Varying a nanobody against a DUF995 protein

How does a binder fit a surface where aromatic rings, small polar groups and charges of both signs lie close together? Rings call for nonpolar cover, while polar groups need partners to replace the water they lose. This is the problem posed by a site made mostly of strands and loops on our target, a DUF995 domain-containing protein from Hyphomicrobiales.

Target sequence: MTICKSARVRCQRGFRMITTFAWVASSFIAPAVAAAQSVEQPSGTRAMTAFEVYALYKNKSWQWVNGAGYMTDAGRQFSAWSEGEKGKTWAEGRWVISDTGALCLDATWHSEQGAFPAKTCFSHRLGGGTIYQKREPDGEWYVFRHANAREDDEAHKLVPSDLVSQQRDSIKTALGMTQLPQQ

Starting nanobody sequence: EVQLVESGGGLVQPGGSLRLSCAASGFTFRRYTMSWVRQAPGKGLEWIGRIYTNGDTEYNPSLESLVTISRDNSKNTLYLQMNSLRAEDTATYYCAREDTDYPVRGIYAMDYWGQGTTVTVSS

All structures here, and all verdicts on whether binding rises, falls or holds, are computed rather than measured. Numbering runs sequentially along each chain and follows no antibody scheme. Each step compares a nanobody variant with the incumbent, the best design so far. Target residues are labelled as such, and all others belong to the binder, whose binding loops are CDR1, CDR2 and CDR3.

1. Claim: R105D, in CDR3, makes a better binder than the starting design. Agree or disagree? Result: Disagree; it is predicted to bind far worse. R105 lies against target T120 and R135 and hydrogen-bonds to target T120 and E136. An acid might seem a natural neighbor for target R135, but aspartate probably lacks the reach to fill this space. The variant cannot be placed reliably, so that explanation is tentative.

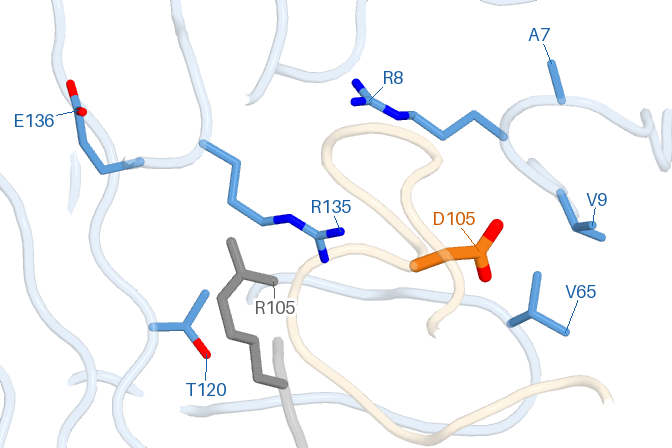
R105D is overlaid on the earlier pose, with the old side chain gray, the new one orange, and target residues including T120, R135 and E136 blue. Dashes in these pictures mark polar contacts in a single prediction; only those that persist from model to model count as bonds in the text.

2. With P103L in CDR3, is binding tightened or loosened? Result: Seemingly neither, as modelled. Proline rests on target W64. In a shifted pose, leucine also reaches target W62 and F122, and its backbone hydrogen-bonds to target R135. The wider contact brings no evident advantage, and P103 stays.

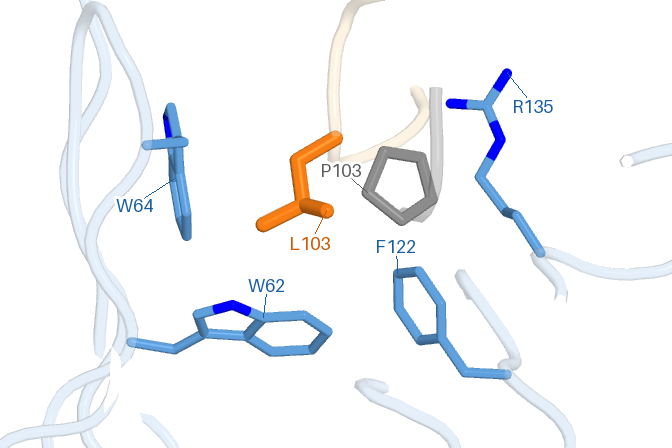
P103L is shown with target W62, W64, F122 and R135.

3. Do D101Y and R105Y, both in CDR3, together damage binding? Result: They do; predicted binding suffers, and the pair is dropped. The nanobody adopts a different pose, in which Y101 meets target R8, V9 and Y142, whereas D101 has no lasting partner. Y105 lies on target W109 and A118, away from the arginine's partners. Either substitution, or their combination, could be responsible.

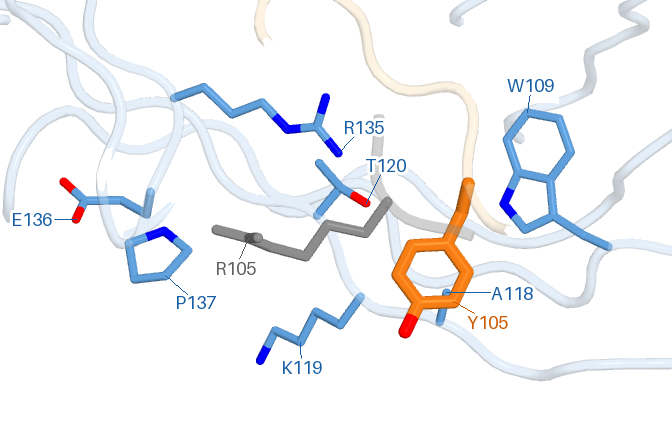
R105Y is shown with target W109, A118, T120 and R135.

4. Claim: the D56E variant binds better than the incumbent. Agree or disagree? Result: Disagree; the prediction is about equal. This CDR2 aspartate only grazes target P137, while glutamate, one carbon longer with the same charge, settles against it. That contact appears to matter little, so D56 remains.

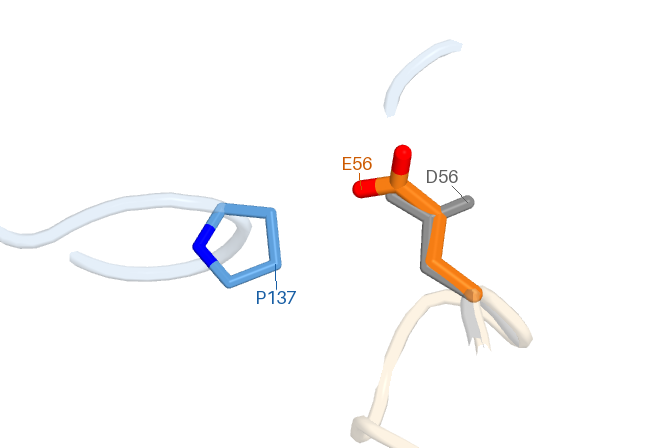
D56E is shown beside target P137, with the old binder overlaid on the new pose.

5. Does Y102L, in CDR3, tighten or loosen binding? Result: Neither, by the look of the prediction. Leucine preserves both the packing against target W64 and the backbone hydrogen bond to target R135, suggesting that neither requires a ring. As the pose adjusts, framework L45 meets target K86 and the D99 backbone bonds to target R135. We keep Y102.

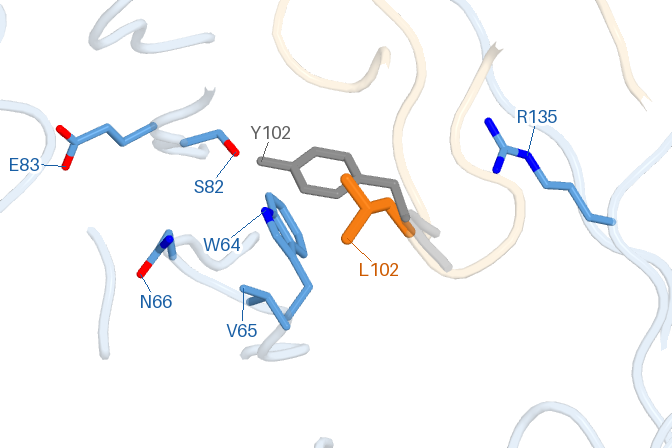
Y102L is shown with target W64, S82 and R135.

6. Is binding damaged by the CDR3 pair T100K and Y108D? Result: It isn't; predicted binding improves, and both enter the incumbent. T100 merely brushes target R135, whereas K100 hydrogen-bonds to it through its backbone. Y108 spreads over target K86 through T89 and bonds to target K86, S111 and Q113. In the shifted pose, the smaller D108 touches target G84 and hydrogen-bonds to target S82 and T89, whose hydroxyls are plausible partners for a carboxylate. We cannot divide the credit between the substitutions.

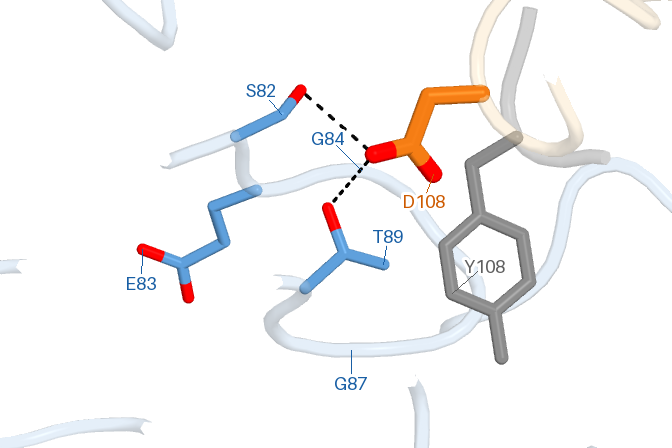
Y108D is shown with target S82, G84 and T89, with the old binder overlaid on the new pose.

7. Claim: Y52W in CDR2, together with R105G, improves on the new incumbent. Agree or disagree? Result: Disagree; modelled binding is weaker, so neither is kept. Y52 covers target P137 and D138, but tryptophan retains only the proline contact. G105 keeps the backbone bond to target T120 and has no side chain to pack. The pose moves, T53 loses its backbone bond to target D138, and Y102 leaves target W64. The cost could come from either loop.

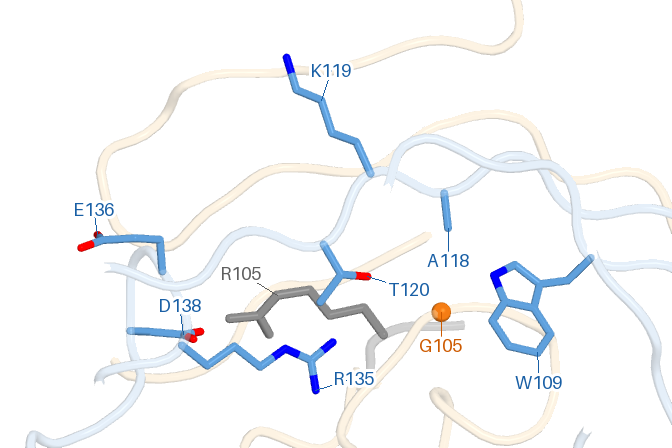
R105G is shown with target T120, R135 and E136.

8. With Y52K and R105S, is binding tightened or loosened? Result: Greatly loosened, according to the computation. K52 trades the ring's packing for a hydrogen bond to the backbone of target K119. S105 bonds through its backbone to target W109 and T120 but lacks arginine's packing. The pose shifts with the same losses at T53 and Y102 as in step 7. New hydrogen bonds seem a poor exchange for the lost surface, and the incumbent stands.

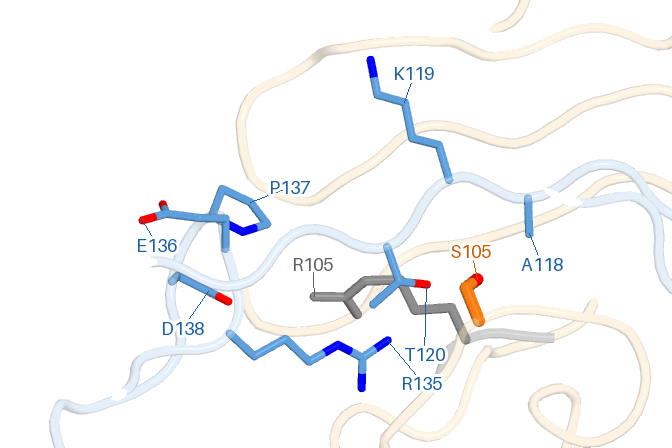
R105S is shown with target K119, T120, R135 and E136.

9. Does pairing Y52N with V104Y harm binding? Result: It does; predicted binding suffers badly, and both are set aside. In the incumbent, V104 of CDR3 nestles against target W64 and W109, while Y52 covers target P137 and D138. Tyrosine might crowd the tryptophans, and asparagine offers less surface than a ring. With no trustworthy pose for the variant, these remain conjectures.

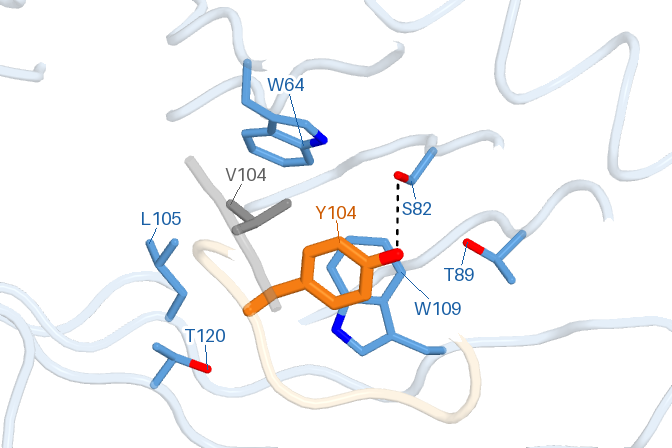
V104Y is shown with target W64, W109 and T120.

10. Claim: I107Y, in CDR3, makes a better binder than the incumbent. Agree or disagree? Result: Agree; it is predicted to bind better and is carried forward. Isoleucine touches target K86 and F116. Tyrosine keeps both, extends to target S111 and Q113, and adds a backbone hydrogen bond to target K86. A ring with a polar tip plausibly suits this mixed patch. With the accompanying shift, D108 settles against target T89, and the M110 backbone bonds to target K86 as W113 leaves it.

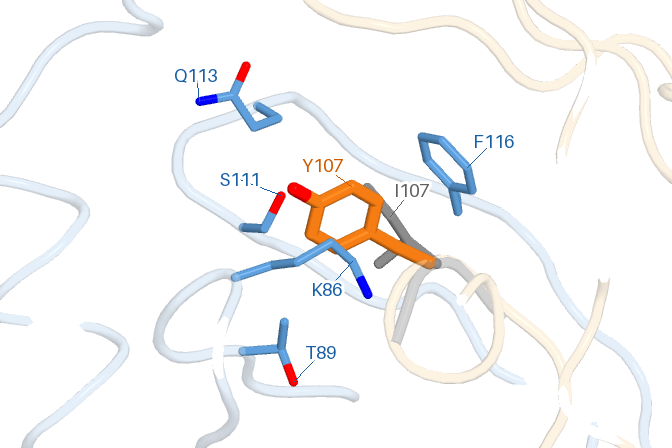
I107Y is shown with target K86, S111, Q113 and F116, with the old binder overlaid on the new pose.

11. Do Y52V and G106H tighten or loosen binding? Result: They loosen it sharply in the model, so the incumbent stays. Valine holds target P137 but not D138. In CDR3, G106 skims target F116 and A118, whereas histidine lies on target W109 and bonds to target S82. Accommodating it may displace the neighbors: T53 and Y107 lose their backbone bonds to target D138 and K86, and R105 no longer rests on target R135. Y52V could also contribute.

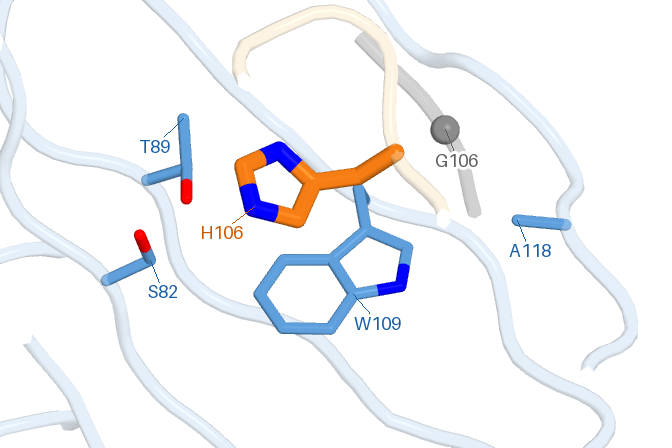
G106H is shown with target S82, T89, W109 and A118.

12. Does R105Y on its own damage binding? Result: It doesn't; computed binding improves, and Y105 joins the incumbent. Tyrosine preserves arginine's packing and hydrogen bonds, spreads onto target E136 and P137, and hydrogen-bonds to target R135. The likely benefit is filling the space without putting positive charges side by side. The pose adjusts, bringing N54, V104 and Y107 against target P137, T120 and T89 respectively, though Y102 loses a hydrogen bond to target W64. Step 3 includes the same substitution, but alongside D101Y and in an earlier background, so a pair's verdict need not apply to each member.

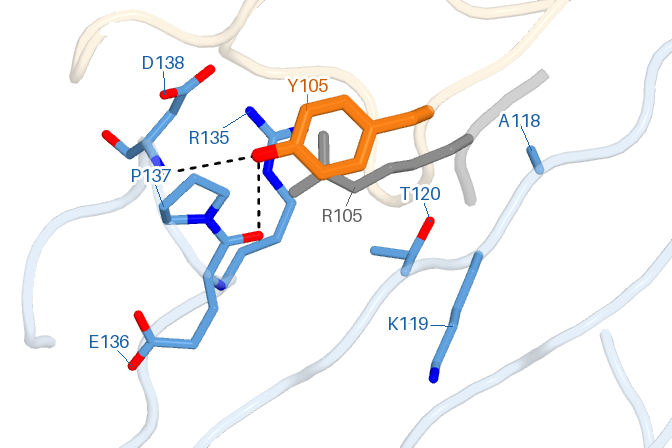
R105Y is shown with target T120, R135, E136 and P137.

13. Claim: G106R with D108N outperforms the incumbent. Agree or disagree? Result: Disagree; predicted binding is much weaker, and neither is retained. G106 grazes target A118, and the bulky arginine does no more than graze target T120 and R135. N108 gives up aspartate's hold on target T89 and only skims target A118. Despite some new contacts, the shifted pose breaks the hydrogen bond from T33 to target D138 and the backbone pairing of L45 with target Q113. The disruption seems to spread well beyond CDR3.

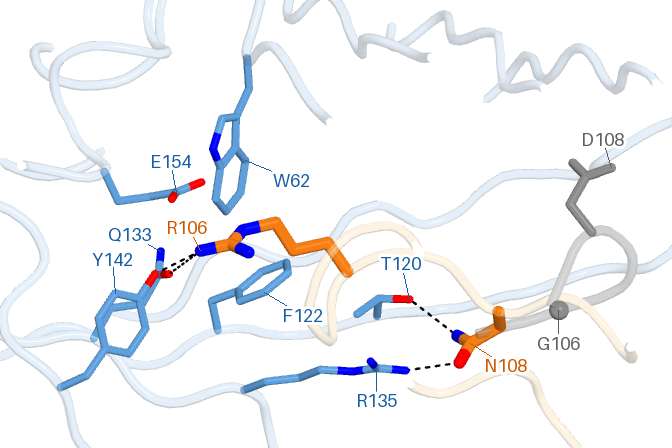
G106R and D108N are shown with target T120, F122 and R135, with the old binder overlaid on the new pose.

14. With Y112N, is binding tightened or loosened? Result: Seemingly neither, in the prediction. Y112, at the end of CDR3, scarcely reaches target A7, and asparagine finds no consistent partner in the shifted pose. The position appears peripheral, and Y112 stays.

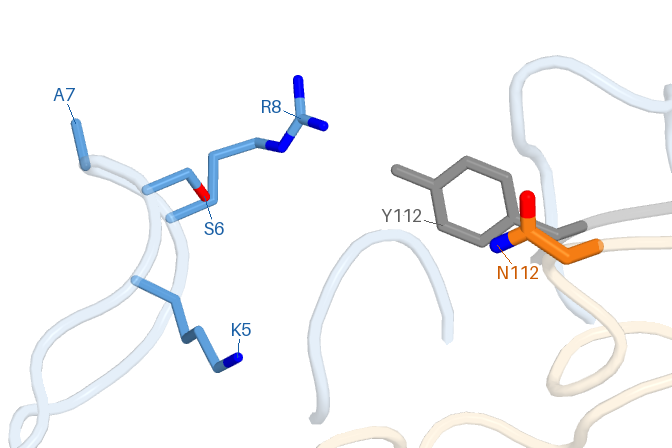
Y112N is shown with target K5, S6, A7 and R8.

15. Does D108P damage binding? Result: It does; modelled binding suffers severely, so D108 remains. Aspartate touches and hydrogen-bonds to target T89, while proline lies against target W109 instead. Proline has no polar side chain and restricts the backbone, which may explain the altered pose. Y105 loses its packing against target E136 and P137, and T33 its bond to target D138.

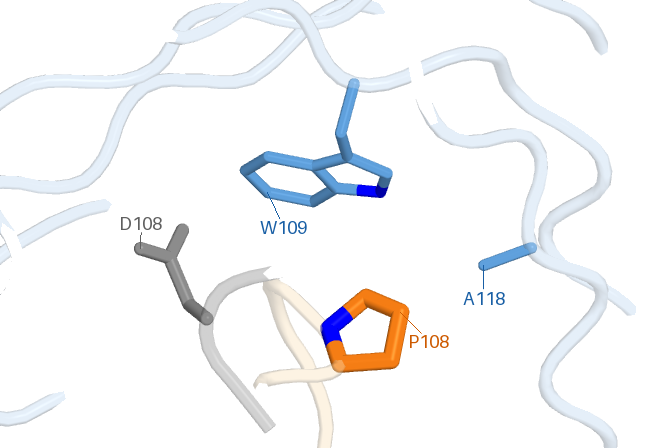
D108P is shown with target W109 and A118, with the old binder overlaid on the new pose.

16. Claim: T33R, in CDR1, gives a better binder than the incumbent. Agree or disagree? Result: Disagree; expected binding is about equal, and T33 is kept. Arginine gives up threonine's hydrogen bond to target D138 and brings a like charge near target R135. Elsewhere, V104 loses contact with target W64 and T120, while Y102 and the P103 backbone gain bonds to target W64 and R135 respectively. The gains and losses may cancel.

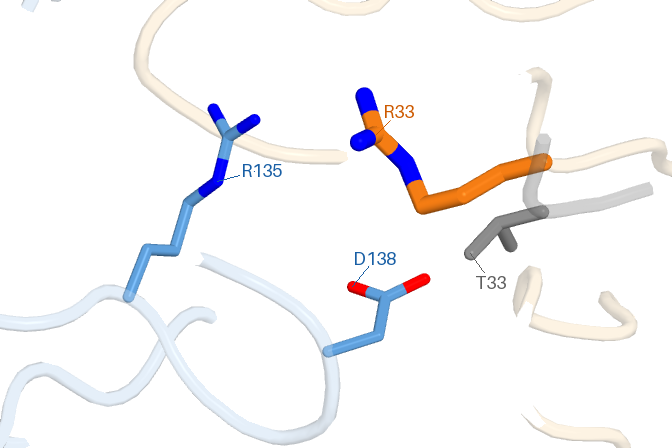
T33R is shown with target R135 and D138.

The best design of the series is the incumbent from step 12. It carries T100K, R105Y, I107Y and Y108D, and is predicted to bind far better than the start, with a confidently modelled interface.

Final sequence: EVQLVESGGGLVQPGGSLRLSCAASGFTFRRYTMSWVRQAPGKGLEWIGRIYTNGDTEYNPSLESLVTISRDNSKNTLYLQMNSLRAEDTATYYCAREDKDYPVYGYDAMDYWGQGTTVTVSS

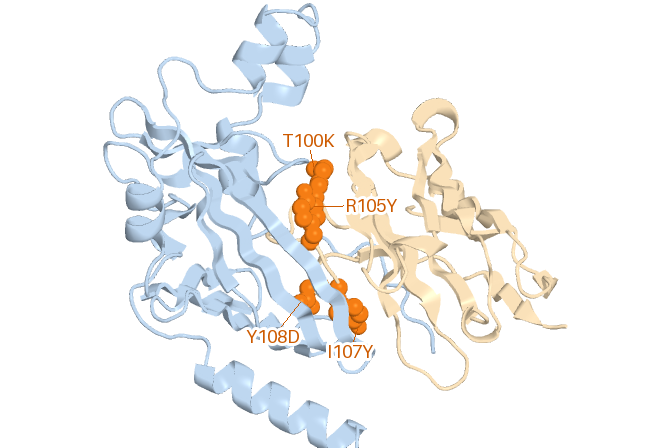
The whole final complex is shown with the target pale blue, the binder pale orange, and side chains that differ from the start as orange spheres.

What, then, does this target want from a binder? The predictions favor a CDR3 with broad, uncharged side chains that can also hydrogen-bond: tyrosine at 105 against target T120 and R135 through P137, and tyrosine at 107 among target K86, S111, Q113 and F116. They also favor aspartate at 108, bonded to target T89, together with lysine at 100, although that gain belongs to the pair.

Around these, P103 and V104 give target W64 nonpolar cover, Y52 rests on target P137, and framework V37, L45 and W47 gather around target F116. The substitutions tried at 33, 56, 102, 103 and 112 make little predicted difference, even when they add contacts. The clearest things to avoid are aspartate at 105 and proline at 108. On the weaker evidence of paired substitutions, the predictions also favor keeping Y52, a compact side chain at 104, a large one at 105 and glycine at 106.